Side-chain replacements in a nanobody directed at a Rieske domain

The surface covered by this nanobody is a patch of short strands, their neighbouring loops and a small helical segment on a Rieske 2Fe-2S domain-containing protein from Myxococcota. All structures and outcomes below come from a structural model and, however plausible, have not been checked by experiment.

Target sequence: MPLRVRVCRIADVPVGEIRAFTVRGVTWPVIVVYVDGELVAVPGVCPHEDVALADGYLDGQAIICPAHAYRFDLHTGRCRHDAGLELRRYPITVIGDEIWVDLL

Starting nanobody sequence: EVQLVESGGGLVQPGGSLTLSCAASGSTISIYTLAWYRQAPGKKRELVAGALVSGIAIYMDSVKGRFTISRDNAKNSVYLQMNSLRAEDTAVYYCAARLIGSGYGGLQYWGQGTLVTVSS

The two are predicted to dock like this:
Amino acid sequence: MPLRVRVCRIADVPVGEIRAFTVRGVTWPVIVVYVDGELVAVPGVCPHEDVALADGYLDGQAIICPAHAYRFDLHTGRCRHDAGLELRRYPITVIGDEIWVDLL
Amino acid sequence: EVQLVESGGGLVQPGGSLTLSCAASGSTISIYTLAWYRQAPGKKRELVAGALVSGIAIYMDSVKGRFTISRDNAKNSVYLQMNSLRAEDTAVYYCAARLIGSGYGGLQYWGQGTLVTVSS
């Protein structure tokens, strides 16, 4: 069974901005963003370096790490700059007005 | 707490140049990640260029090599030099600032915008 945890309410997620949420039992917060009207959840840490990804930028469907400006596609998780890097995406389940994610 | 005011927009011919300025007040820009965004009619607001506190600049692909973002902490200002302008650069340009270091995102402050029109 996947470990499913509550992250936030749907109303807590800003449009066009990055927001991260503390999640019980996880060292880095979870980022929840809208991409083309869909909710996407990713770890709040850059796969390249141990830096807070929420301090970066959104550009279309990409999130840009603040350390070296590495771009990660939020639909696929692929890094533009290094094919060996991937941003994991957490599966989302919406229950009422709450956003829950599966920690795999 | 930071207030941002853009200026320098106007009408320009394709191939021309403009410099946009963003004057900040209420707080020093030295502790903010700074950016220029733009919004063309009927389109989503998009990131144009960003200036990280570290000094790293980022650019969208379509402006790279044509636009340069810079910050001047002493003048509490951020600039966007726009060269080789094209019709597709027509938009309202917004200055934005976000306080760094929280790790959770945080509130982004916006200017009122300045219109750039690129037309023959």

Numbering runs sequentially along each chain and follows no antibody scheme. In the starting complex, target Tyr57 lies among binder Thr33, Ala35, Leu47, Leu52 and Ile58, while CDR3 reaches target Asp55, Gly56 and the region around Ala20. Each step makes one replacement in the template, meaning the best design so far.

L52F, in CDR2, improves predicted binding. The leucine rests against target Tyr57 and Pro66, and phenylalanine keeps both contacts while adding Gly56. Its broad ring probably covers this flat, largely nonpolar surface more completely. Phe52 enters the template.

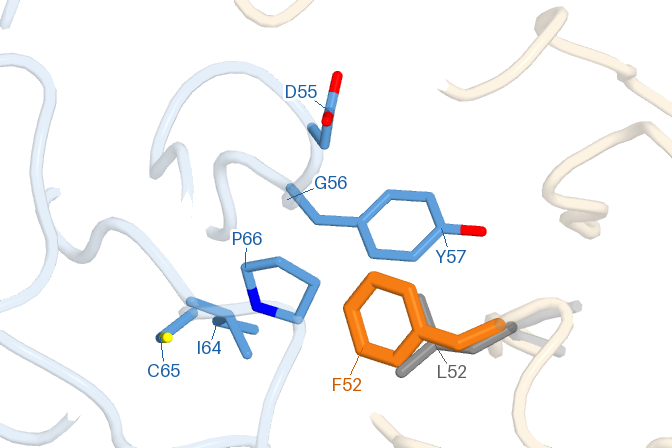
L52F near target Gly56, Tyr57 and Pro66, with the old side chain in gray, the new one in orange and target residues in blue. These views use one predicted model apiece and draw its polar contacts as dashes; the text goes by what most predictions agree on, which may be fewer bonds.

With I100P, in CDR3, the modelled interaction gets stronger. Isoleucine has no lasting contact with the target and proline only grazes Asp55, but the backbone of binder Gly101 gains a hydrogen bond to that aspartate. Proline may hold the loop in a shape suited to this bond, and it is carried forward.

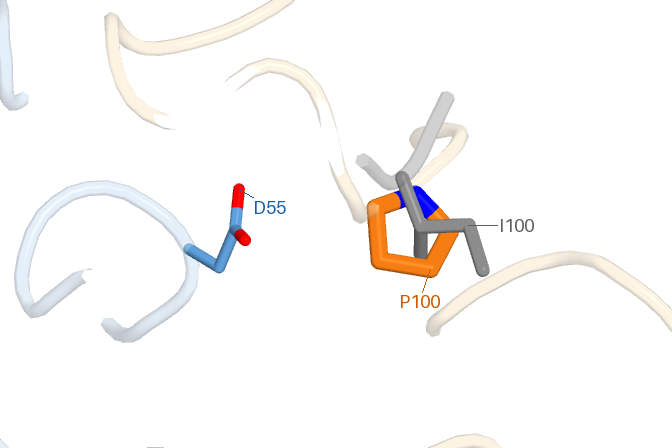
I100P beside target Asp55.

L107F, in CDR3, is predicted to be neutral. Unlike leucine, the phenylalanine reaches target Tyr57. However, binder Tyr104 shifts from target Ala20 and Phe21 toward Arg19, and its backbone hydrogen bond with Ala20 passes to binder Gly103. Gains and losses appear to cancel, and the template keeps Leu107.

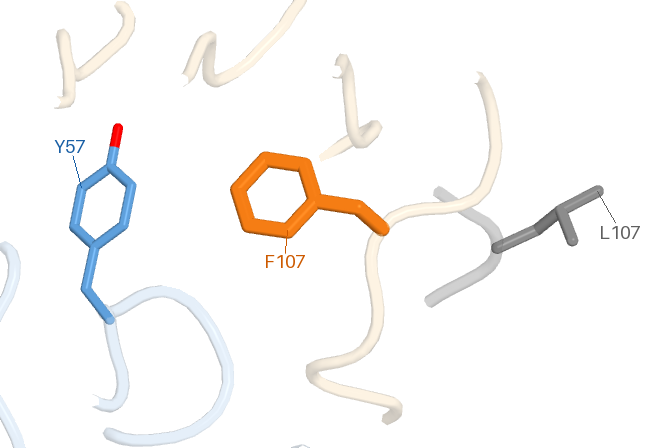
L107F and target Tyr57, with the old binder laid onto the new pose.

The CDR3 replacement G103D is expected to reduce affinity. Glycine lightly touches target Ala20, Pro29, Ala52, Ala54 and Asp55, whereas aspartate brushes only Ala20 and Thr22. Binder Tyr104 loses its backbone bond with Ala20 and its packing against Ala20 and Pro29, which suggests that a charged side chain in this narrow space displaces its neighbour.

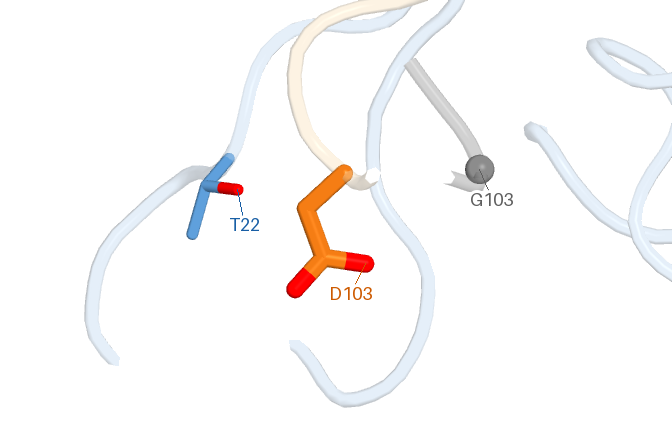
G103D and target Thr22, with the old binder superimposed on the new pose.

By the model, I58W in CDR2 makes the nanobody far less likely to bind. Isoleucine lies against target Tyr57 and Ile64. Tryptophan keeps Ile64 but leaves Tyr57 for Asp59 and Ala69, and the backbone of binder Tyr59 loses its hydrogen bond to target Arg71. The indole seems too bulky to let this stretch of CDR2 sit close.

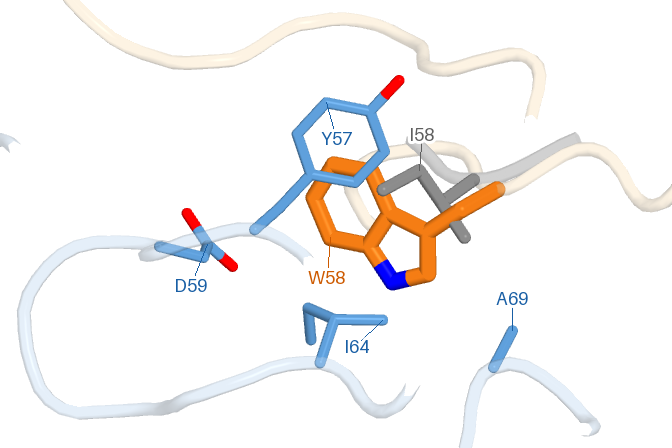
I58W among target Tyr57, Asp59, Ile64 and Ala69.

S102P, in CDR3, is predicted to be strongly deleterious. The serine's faint contact with target Asp55 disappears, and binder Tyr104 loses its backbone bond with target Ala20 and its packing against Thr22 and Pro29. The likely cause is that proline's restricted backbone bends the loop unfavourably at this position.

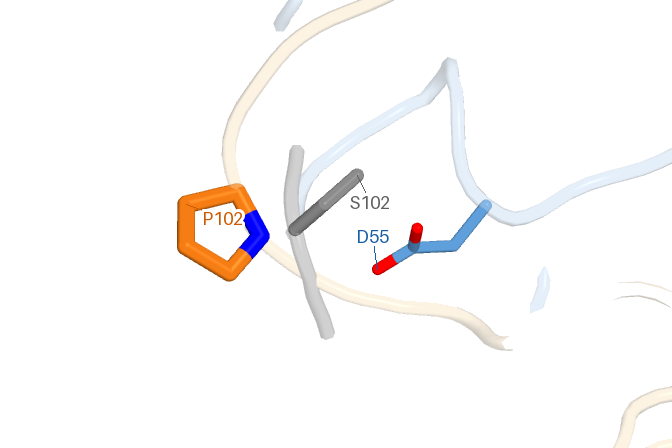
S102P near target Asp55.

I58N greatly reduces predicted binding. Asparagine still meets target Ile64 but no longer Tyr57, and the bond from binder Tyr59 to target Arg71 is lost, although binder Phe52 gains a contact with target Ala69. Since asparagine is close to isoleucine in size, its polarity is probably what suits this hydrophobic site poorly.

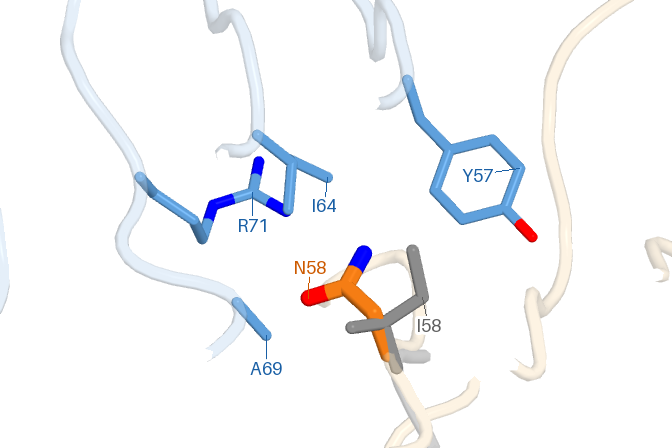
I58N with target Tyr57, Ile64, Ala69 and Arg71.

The modelled interaction gets weaker with G101K, in CDR3. The glycine backbone forms a hydrogen bond to target Asp55, while lysine merely skims that residue and forms no salt bridge despite its opposite charge. The bond may depend on a conformation that glycine adopts more easily.

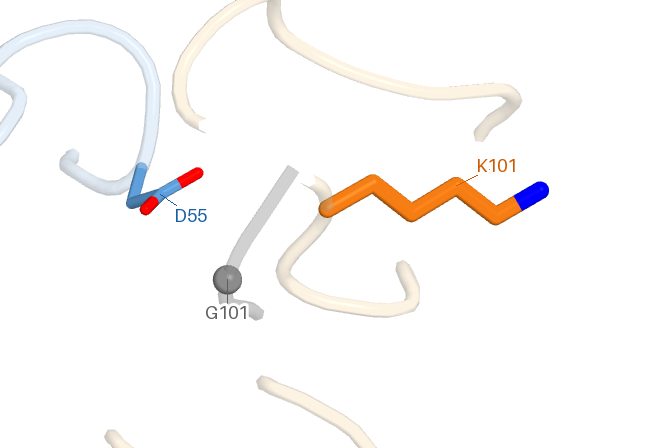
G101K beside target Asp55.

Y104H, in CDR3, leaves predicted binding essentially unchanged. Histidine preserves the backbone bond with target Ala20, the hydrogen bond to Thr22 and the packing against Ala20, Phe21 and Pro29, giving up only the packing against Thr22. A smaller polar ring apparently does much the same work. Tyr104 stays in the template.

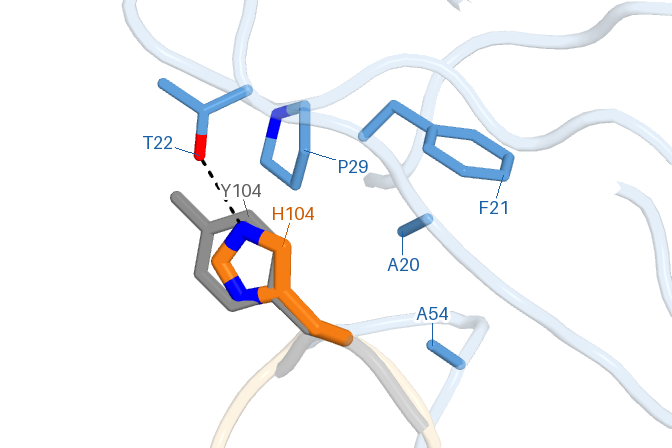
Y104H among target Ala20, Phe21, Thr22 and Pro29.

In CDR2, I56G is expected to reduce affinity sharply. Isoleucine makes only light contact with target Ala67, His68 and Ala69, yet with glycine the nanobody cannot be placed reliably, so there are no new contacts to compare. Lost cover over the target and a more flexible CDR2 are both possible causes.

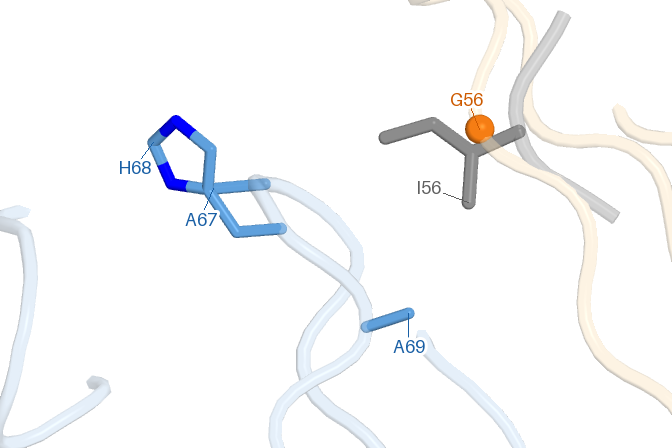
I56G near target Ala67, His68 and Ala69.

P100Y is predicted to be deleterious. Tyrosine lies more fully against target Asp55 than proline does, and binder Leu47 gains a contact with target Asp59. These added contacts do not explain the result, which may instead reflect the loss of proline's constraint on the loop.

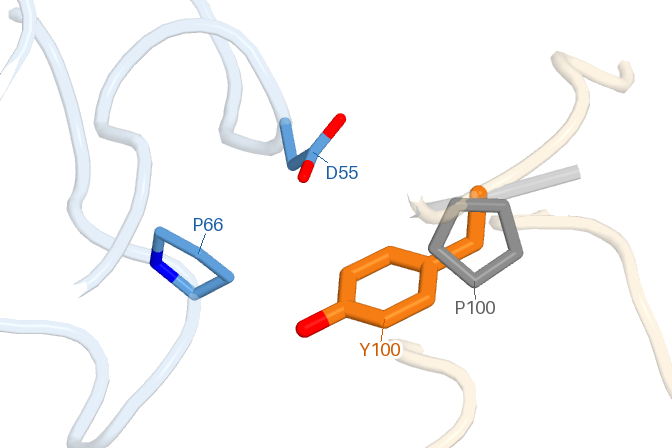
P100Y with target Asp55 and Pro66.

P100N makes binding less likely, by the model. Asparagine loses proline's slight contact with target Asp55, and the hydrogen bond from binder Gly101 to that residue goes too. This fits the view that position 100 acts mainly through loop shape.

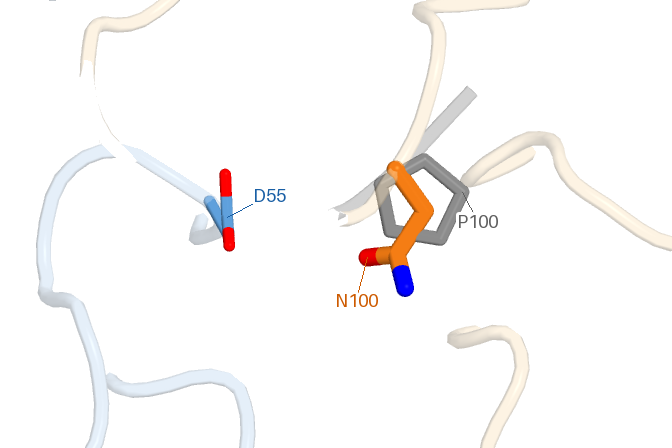
P100N near target Asp55.

With A35L, in CDR1, the modelled interaction becomes much weaker. Alanine sits directly against target Tyr57, and the leucine variant yields no trustworthy arrangement of the complex. The larger side chain plausibly takes up room that the target's ring needs.

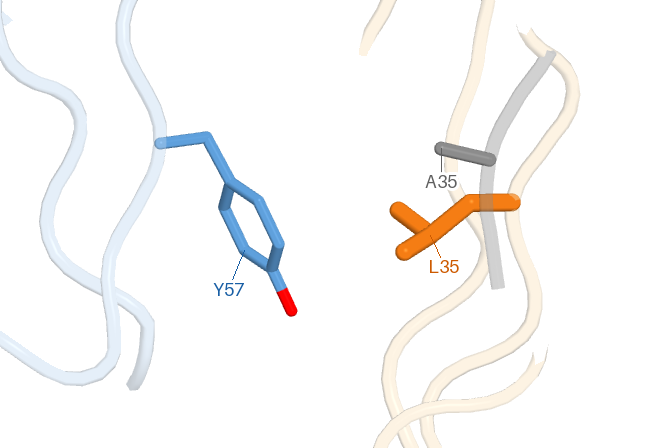
A35L beside target Tyr57.

I58V is predicted to be beneficial. Valine retains isoleucine's contacts with target Tyr57 and Ile64, and binder Phe52 now reaches Ile64 as well. Removing one carbon while keeping a branched, nonpolar side chain may let the surfaces settle closer. Val58 joins Phe52 and Pro100 in the template.

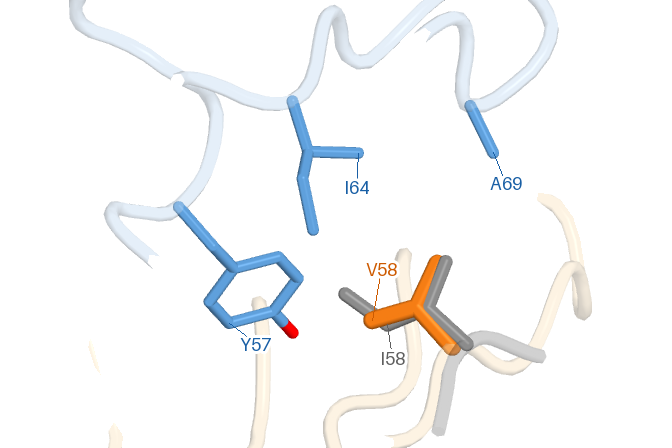
I58V with target Tyr57, Ile64 and Ala69.

Predicted binding falls steeply with F52V. Phenylalanine spans target Gly56, Tyr57, Ile64 and Pro66, of which valine keeps only Tyr57 and Pro66. Binder Val58 picks up target Ala69, but binder Arg98 stops packing against target Asp55. Valine appears too short to cover this patch.

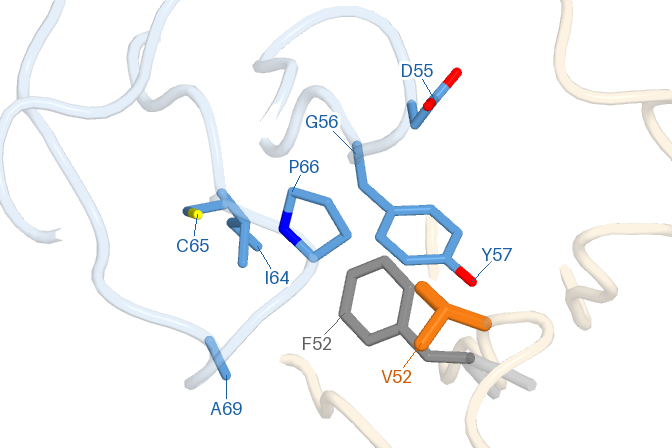
F52V among target Gly56, Tyr57, Ile64 and Pro66.

F52R is expected to lower affinity greatly. Arginine lies against target Pro66 and hydrogen bonds to its backbone, but gives up Gly56, Tyr57 and Ile64, and binder Val58 also loses Ile64. The new polar bond seems a poor exchange for this hydrophobic cluster.

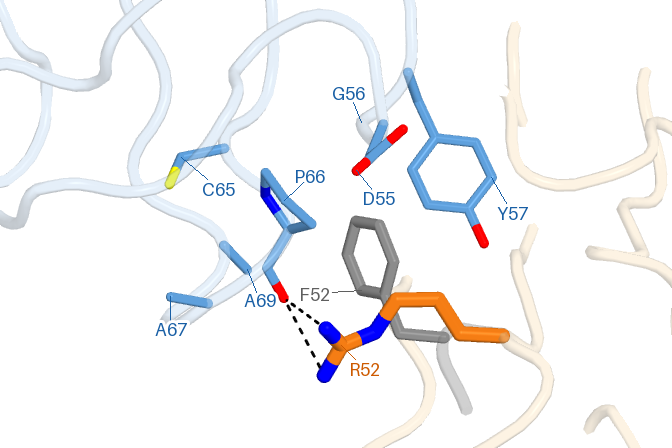
F52R near target Gly56, Tyr57 and Pro66.

Y59R, in CDR2, weakens the modelled interaction. Both residues make the same backbone hydrogen bond to target Arg71, so the contacts offer no explanation, although added positive charge near that arginine could be unfavourable.

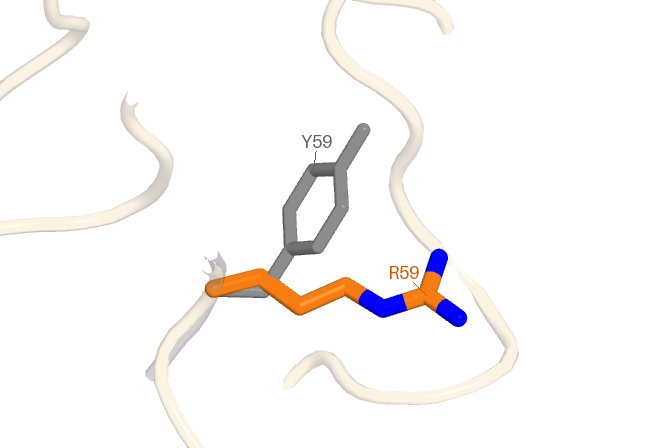
Y59R, with no target residue close enough to be drawn.

S102D is predicted to have no appreciable effect. Aspartate loses the serine's glancing contact with target Asp55, just as proline did, which supports a backbone explanation for the proline result. The template retains Ser102.

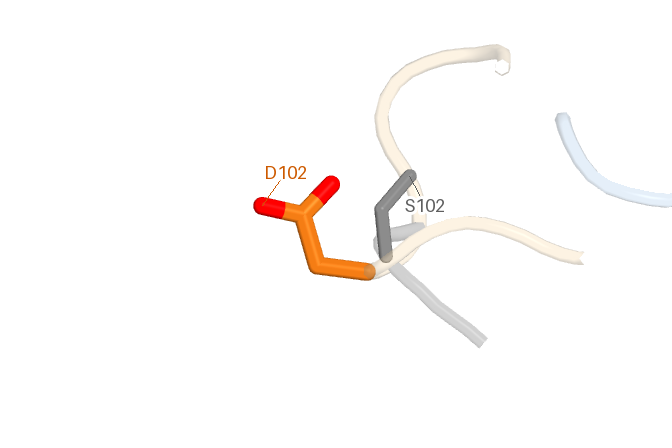
S102D, with no target residue near enough to be shown.

The best design of the series carries L52F, I58V and I100P. Its predicted binding is far better than that of the starting nanobody, and its interface is modelled with confidence.

Final nanobody sequence: EVQLVESGGGLVQPGGSLTLSCAASGSTISIYTLAWYRQAPGKKRELVAGAFVSGIAVYMDSVKGRFTISRDNAKNSVYLQMNSLRAEDTAVYYCAARLPGSGYGGLQYWGQGTLVTVSS

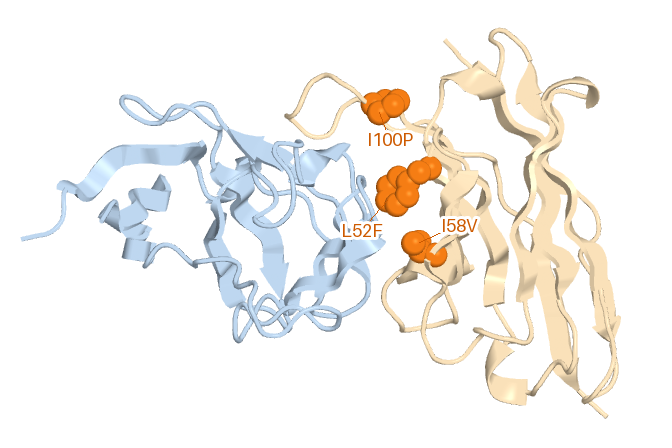
The whole final complex, with the target in pale blue, the binder in pale orange and the side chains that differ from the start as orange spheres.

The predictions favour a binder that closely encloses target Tyr57. Binder Thr33, Leu47, Phe52 and Val58 surround this residue, and the backbones of Leu34 and Ala51 hydrogen bond to it. Size matters here: position 52 does best with an aromatic ring, position 58 with a compact hydrophobic side chain, and position 35 with alanine rather than leucine. Nearby, the backbone of binder Tyr59 bonds to target Arg71, and binder Asp61, which no step varies, forms a salt bridge with target Arg80.

In CDR3, the model favours a loop that presents Arg98 to the backbone of target Asp55 and Gly56, Gly101 to Asp55, and a polar ring at position 104, either tyrosine or histidine, to target Ala20, Phe21, Thr22 and Pro29. Proline at 100 and glycines at 101 and 103 appear to support that shape, while position 102 tolerates aspartate and position 107 phenylalanine. The predictions argue against a short or charged residue at binder position 52, a bulky or polar one at 58, glycine at 56, arginine at 59 and proline at 102.